# Designing a nanobody against an archaeal Fe-S cluster protein

The target is an Fe-S cluster protein from Archaea, or possibly one domain of it.

Target sequence: MTNTLYRENIMEHYRNPRNYGKLENPDLEYLGENLSCGDSLRFTLKMKKEKLDEIRFTGEACAISKAAASMLSEKILGIFIEDIMKIRKDDILKMLNIEIGPVRMKCALLPLESIQTAIRGKNDKSA

Starting nanobody, numbered sequentially along the chain: QVQLQESGGGLVQAGGSLRLSCAASGNTSGISESGWYRQAPGKEREFVAAINFFGFTKYADSVKGRFTISRDNAKNTVYLQMNSLKPEDTAVYYCASNDGKYWGQGTQVTVSS

Here is the predicted structure of the unmutated complex.
Amino acid sequence: MTNTLYRENIMEHYRNPRNYGKLENPDLEYLGENLSCGDSLRFTLKMKKEKLDEIRFTGEACAISKAAASMLSEKILGIFIEDIMKIRKDDILKMLNIEIGPVRMKCALLPLESIQTAIRGKNDKSA
Amino acid sequence: QVQLQESGGGLVQAGGSLRLSCAASGNTSGISESGWYRQAPGKEREFVAAINFFGFTKYADSVKGRFTISRDNAKNTVYLQMNSLKPEDTAVYYCASNDGKYWGQGTQVTVSS
């Protein structure tokens, strides 16, 4: 019973993903893939004054991955990049607020992993 | 589509404490950050504190160590615990979300000597 409202919220985000699309002139772009379930999500990011200014995503993914991307994109918009890098697995699980088994764990974490990798990759380019 | 309602203001002696609350209602799913600003008579509005959805906080230098911002996600409510209050803290305190996209009506805090 407690999971029913949260599952409906996941399906609502799956059907109506927020920040869906692709930025024309992004600062960062990353294609995240989960080979276990075949999910593929592409993120485009634009930063301003060390905050996330714009984010969009597209792709083919299961409901958990797509809903996680939709929810996460809303919750990180406008916050400092350093705070985005501090977000952990447990924060994503709490945001989704449903039981996530081992098989679906990679689906749930794909958006966070992709966004953090995109940000980290900018720093690696300077090396 | 988001309404912010502050409460908890009042008159307090210097050195005292107050706790402000900001309850959010309406379509709150898009709120990524909430915070407090204040405006004293004849001065510009200034940043006080902010907390994002994931619990990370920021504070103005003038209030660090004395004020603590916190949140209760279940109640869609953000709190500002103000300790060791000074007359300089006297102002109207405003709750705001998403860098000023939504504002409350303000609550008066008066700190007497």

All structures and binding effects here are computed, not measured.

1. The first step makes two changes to the nanobody's CDR2 loop, Phe53Met and Phe56Ile, and brings a large predicted loss. In the starting design, Phe53 rests against the target's Lys75 and Met95, and Phe56 against its Asp83 and Lys86. Both replacements are hydrophobic but lack a ring, so shape may matter as well as greasiness. The variant cannot be placed reliably on the target, which leaves its contacts unknown.

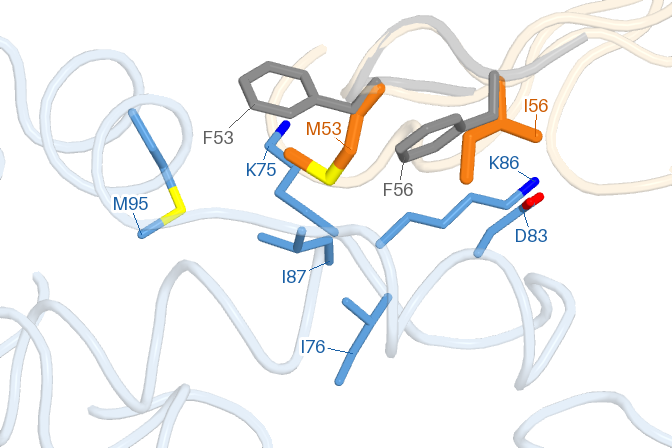
Phe53Met and Phe56Ile laid onto the earlier pose, with old side chains gray, new ones orange, and target residues including Lys75, Asp83, Lys86 and Met95 blue. The close-ups each come from a single predicted structure, whose polar contacts are dashed; the text follows the consensus of the predictions, so the two can differ.

2. Ile31Gly with Phe56Tyr is strongly disfavored by the calculation, compared with the starting design. Ile31, in CDR1, only grazes target Lys75, but glycine could loosen the loop. Tyrosine adds a hydroxyl that may be hard to accommodate near the target's Asp83 and Lys86. No dependable complex emerges to tell these explanations apart.

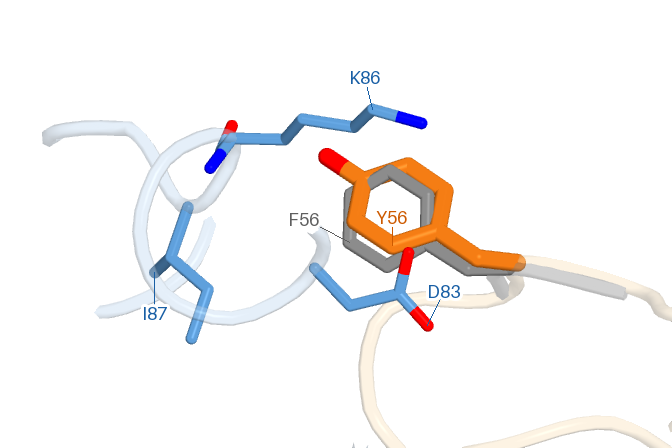
Phe56Tyr laid onto the earlier pose beside target Asp83, Lys86 and Ile87.

3. With Thr28Asp and Phe56Met, the nanobody is predicted to bind much more weakly. Thr28 lies just within reach of target Lys75, where a negative charge might seem attractive, while methionine replaces a flat ring with a flexible chain. The binding geometry becomes uncertain, so there is no evidence that a salt bridge forms.

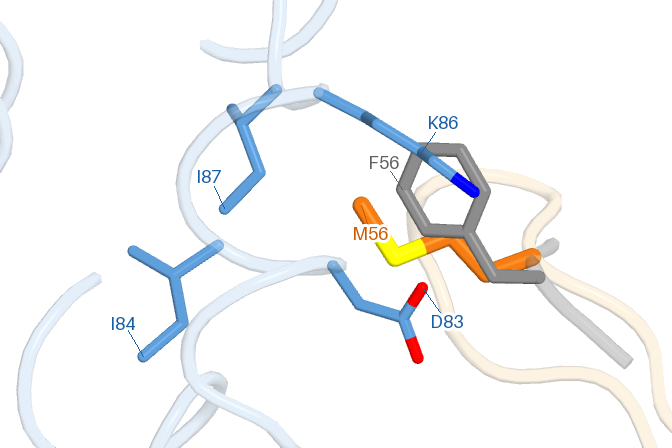
Phe56Met with target Asp83, Ile84, Lys86 and Ile87.

4. Asn52Ile and Phe54Tyr make a design far less likely to bind, by the model. Asn52 touches target Ile79 and hydrogen-bonds to target Asp83, a bond that isoleucine's side chain cannot make. Phe54 nestles among the target's Leu72, Lys75, Ile76, Ile87 and Asp91. Burying a hydroxyl in that partly greasy pocket could be costly, though the variant gives no trustworthy pose to check.

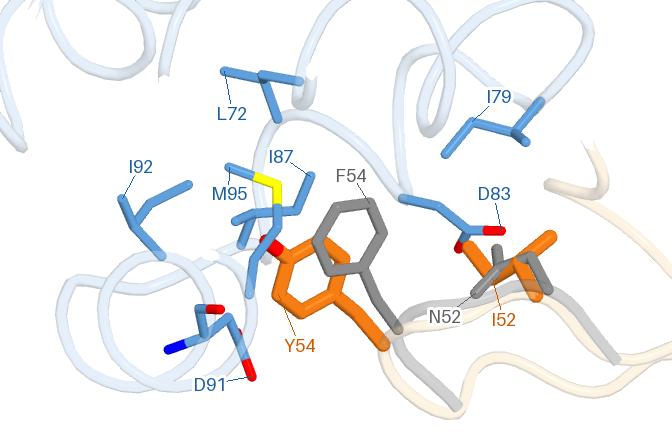
Asn52Ile and Phe54Tyr laid onto the earlier pose near target Leu72, Ile79, Asp83, Ile87 and Asp91.

5. Gly30Gln comes with Phe54Leu, and the predicted loss is large. Gly30 makes only a glancing contact with target Glu74, whereas Phe54 sits at the heart of the interface. Leucine may fill that space less well than a ring, or glutamine may disturb CDR1. The new contacts cannot be assigned.

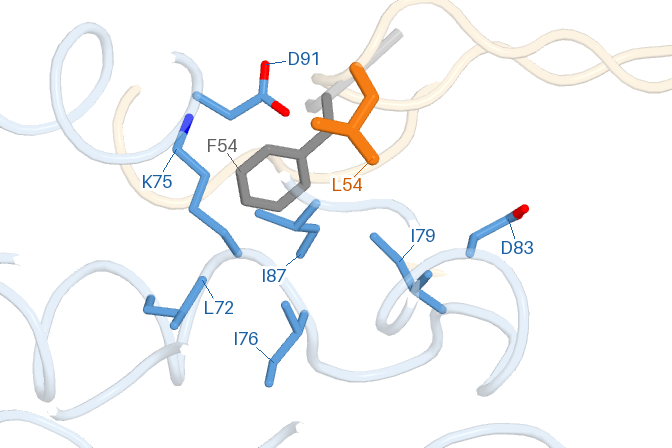
Phe54Leu among target Leu72, Lys75, Ile76, Ile87 and Asp91.

6. Gly30Ser and Phe53Tyr leave predicted binding about the same, so the starting sequence remains the best design so far. Ser30 brushes the target's Glu74, as glycine does, and also its Lys75. Tyr53 keeps phenylalanine's contacts with target Lys75 and Met95, suggesting that this site has room for a hydroxyl on the ring.

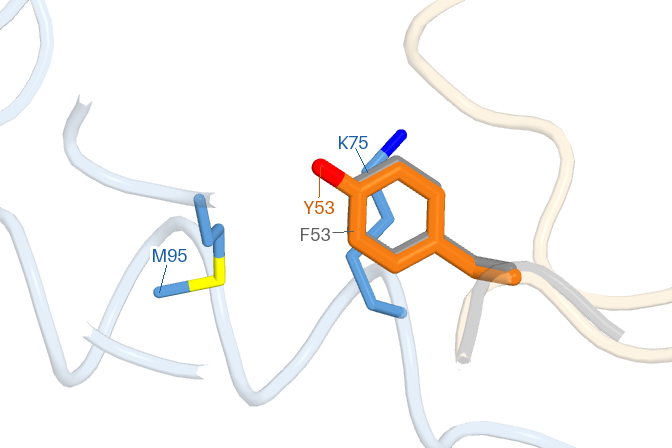
Phe53Tyr beside target Lys75 and Met95.

7. Pairing Asn52Thr with Phe53Tyr yields a predicted gain, and both changes are carried forward. Thr52 stays against target Ile79 but gives up the hydrogen bond to target Asp83, while Tyr53 still meets target Lys75 and Met95. Nearby, the binder's Phe56 gains contact with target Ile87, and its Phe54 loses contact with target Ile76. Step 6 hints that threonine matters, perhaps by adjusting how the loop sits, but neither change is tested alone.

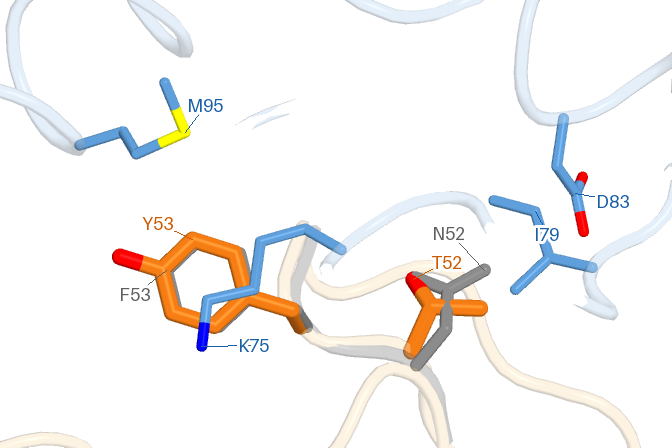
Asn52Thr and Phe53Tyr with target Lys75, Ile79, Asp83 and Met95.

8. Gly30Lys with Phe54Ile is far inferior, by the score, to the best design so far. Lysine could in principle pair with target Glu74, but no settled arrangement supports that. Isoleucine branches close to the backbone and may fit poorly where Phe54 lies among target Leu72, Lys75, Ile87 and Asp91.

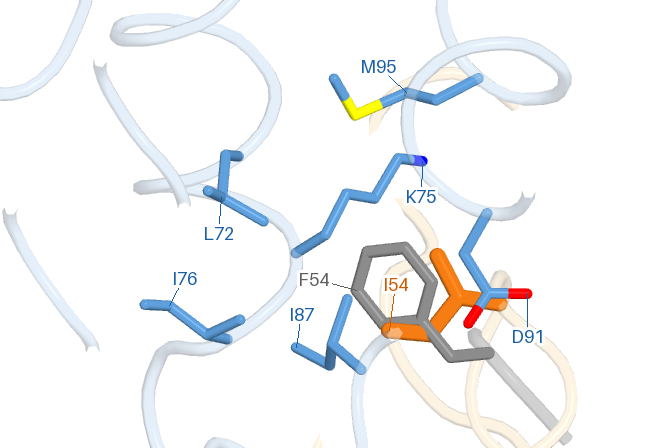
Phe54Ile with target Leu72, Lys75, Ile87, Asp91 and Met95.

9. Ile31Tyr and Tyr53Glu are heavily disfavored by the calculation. The first puts a bulky ring at a position that only skims target Lys75. The second swaps the ring lying against target Lys75 and Met95 for a carboxylate. Although the resulting pose is unclear, a charge complementary to lysine may be a poor substitute for that broad, nonpolar contact.

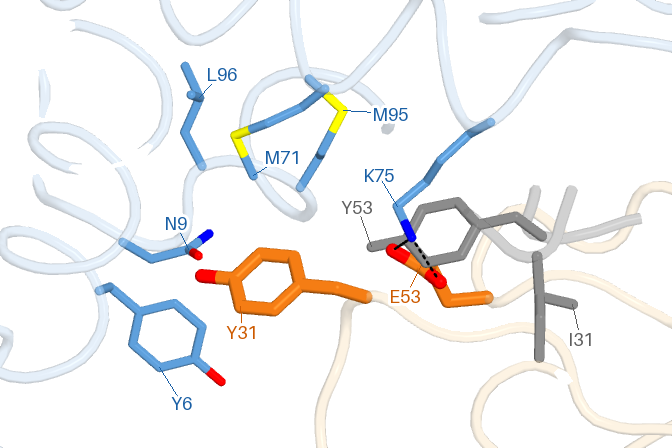
Ile31Tyr and Tyr53Glu with target Tyr6, Asn9, Met71, Lys75 and Met95.

10. The design carrying Gly30Leu and Lys58Asn is predicted to bind far more weakly. In the best design so far, Lys58 lies along target Phe80 and forms salt bridges with target Glu82 and Asp83. Short, neutral asparagine cannot form those bridges and probably covers less of the ring, while leucine adds bulk near target Glu74. With no reliable placement, either change could be responsible.

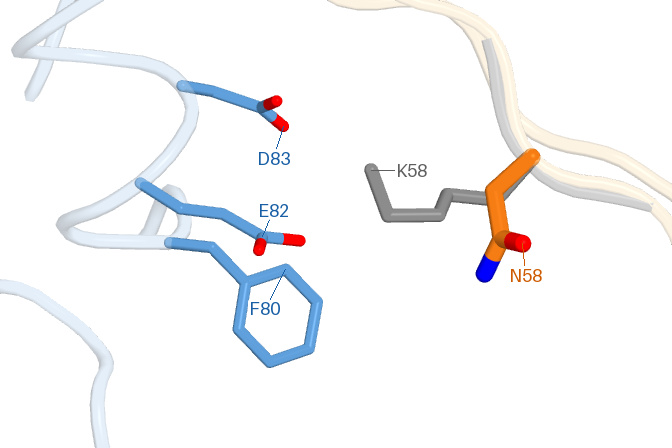
Lys58Asn laid onto the earlier pose beside target Phe80, Glu82 and Asp83.

11. Ser29Lys plus Phe54Met produces a large predicted loss. Ser29 hydrogen-bonds to target Lys75 through its backbone, which lysine could also do, but at the price of bringing two positive charges together. Methionine offers the pocket around target Leu72 and Ile87 a flexible chain instead of a rigid face. How the variant would dock is unresolved.

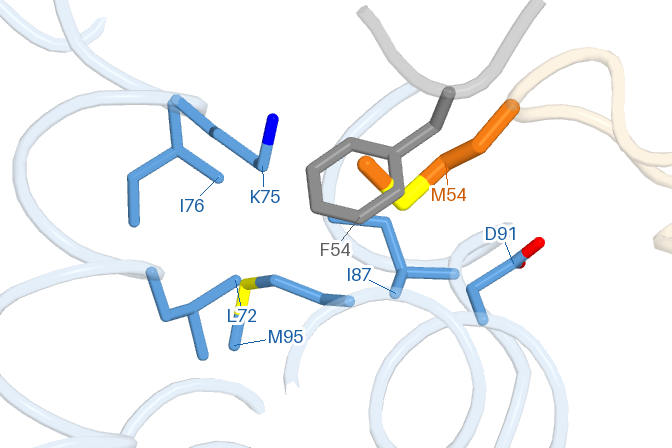
Phe54Met among target Leu72, Lys75, Ile87 and Asp91.

12. Combining Ser32Glu with Phe54Met makes binding much less likely, by the model. Ser32 tucks against target Lys75 and hydrogen-bonds to the backbone of target Leu77. Glutamate is larger, and its charged side chain cannot donate a hydrogen bond. It may suit this spot poorly, but the pose is uncertain and the loss of the Phe54 ring could suffice.

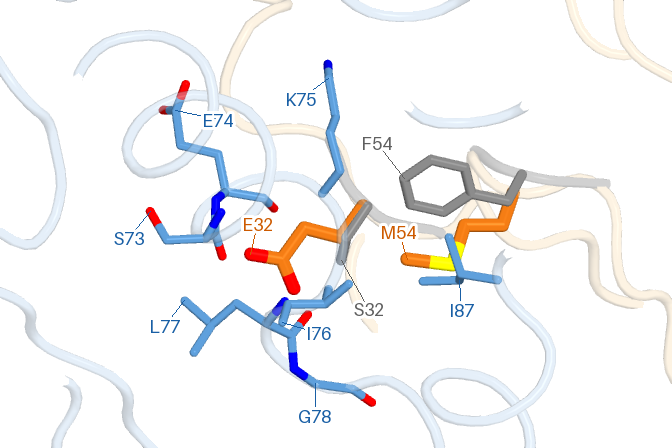
Ser32Glu and Phe54Met laid onto the earlier pose near target Glu74, Lys75, Leu77 and Ile87.

13. Gly30Lys and Ser32Arg, both in CDR1, prove far inferior by the score. Lys30 finds no lasting partner, losing glycine's faint contact with target Glu74. Arg32 keeps both the contact with target Lys75 and the hydrogen bond to the backbone of target Leu77, and it also leans on that leucine. These contacts do not explain so large a loss.

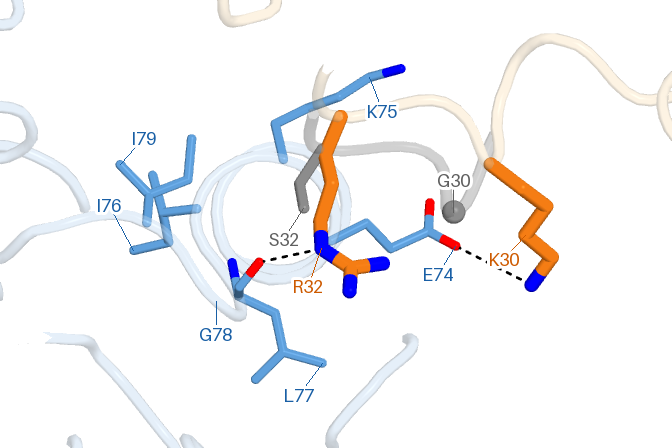
Gly30Lys and Ser32Arg with target Glu74, Lys75, Leu77 and Gly78.

14. For Ser32Ile with Tyr53Ser, the predicted loss is severe. Isoleucine removes a hydroxyl beside the backbone of target Leu77, and serine is probably too small to span target Lys75 and Met95 as tyrosine does. Either could help explain why no convincing complex forms.

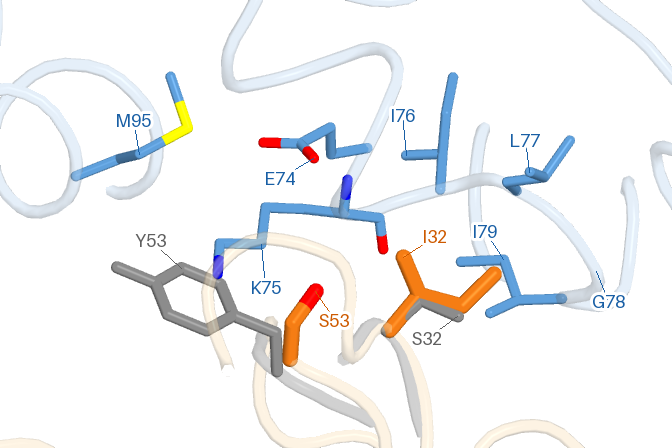
Ser32Ile and Tyr53Ser laid onto the earlier pose near target Lys75, Leu77 and Met95.

15. Ile31Met and Phe54Met are strongly disfavored by the calculation. Ile31 has little contact with target Lys75 to lose, and the new interface cannot be defined. Phe54Met has now fared badly alongside three different changes, which suggests, without isolating it, that the pocket by target Leu72 and Ile87 prefers phenylalanine.

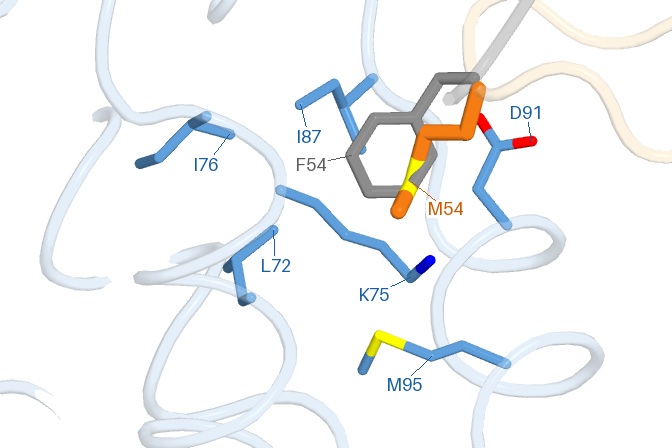
Phe54Met with target Leu72, Ile76, Ile87 and Met95.

16. With Phe56His and Lys58Arg, the nanobody is predicted to bind more tightly, and both changes are kept. His56 preserves phenylalanine's contacts with target Asp83, Lys86 and Ile87, and its compact, polar ring may suit that partly charged surface. Arg58 remains against target Phe80, where its flat charged group could favor the aromatic face, but lysine's salt bridges are gone. The binder's Thr52 now touches target Asp83, and its Glu33 comes close to that same acid, a potentially repulsive pairing. The contacts alone do not account for the gain, and neither change can claim it separately.

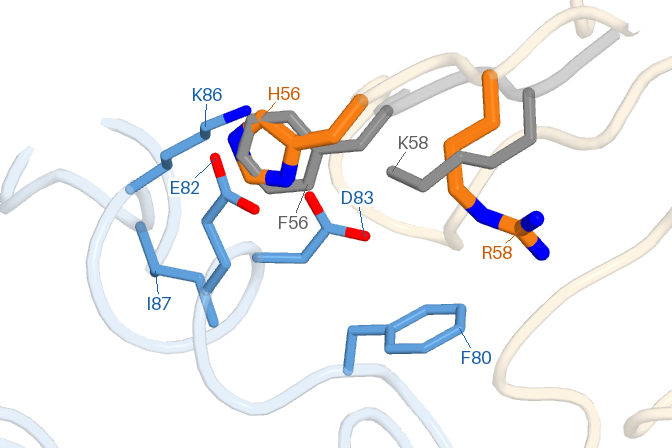
Phe56His and Lys58Arg with target Phe80, Glu82, Asp83, Lys86 and Ile87.

The best design overall comes from step 16 and carries Asn52Thr, Phe53Tyr, Phe56His and Lys58Arg, together a large predicted gain over the start. Its interface is modelled with confidence.

Final sequence: QVQLQESGGGLVQAGGSLRLSCAASGNTSGISESGWYRQAPGKEREFVAAITYFGHTRYADSVKGRFTISRDNAKNTVYLQMNSLKPEDTAVYYCASNDGKYWGQGTQVTVSS

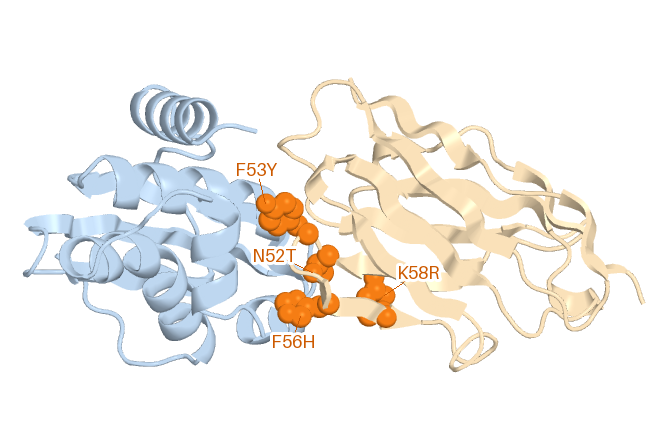
The whole final complex, with the target pale blue, the binder pale orange and the side chains that differ from the start as orange spheres.

The predictions favor a binder whose CDR2 carries the interface. At its center is Phe54, which in the final complex meets the target's Leu72, Lys75, Ile87, Asp91 and Met95. Binder position 53 does best with phenylalanine or tyrosine against target Lys75 and Met95, and threonine fits position 52, beside target Ile79. Position 56 accepts phenylalanine or histidine near target Asp83, Lys86 and Ile87, while position 58 suits a long, positive side chain along target Phe80.

Around this core, the binder's Ser29 hydrogen-bonds to target Lys75, its Ser32 bonds to the backbone of target Leu77, and its Asp99, in CDR3, forms a salt bridge with target Lys51.

Because the changes come in pairs, single-position lessons remain inferences. Still, the predictions argue against replacing the binder's Phe54, removing the rings at 53 or 56, or adding bulky or charged side chains to CDR1. They favor conservative changes around an intact aromatic core.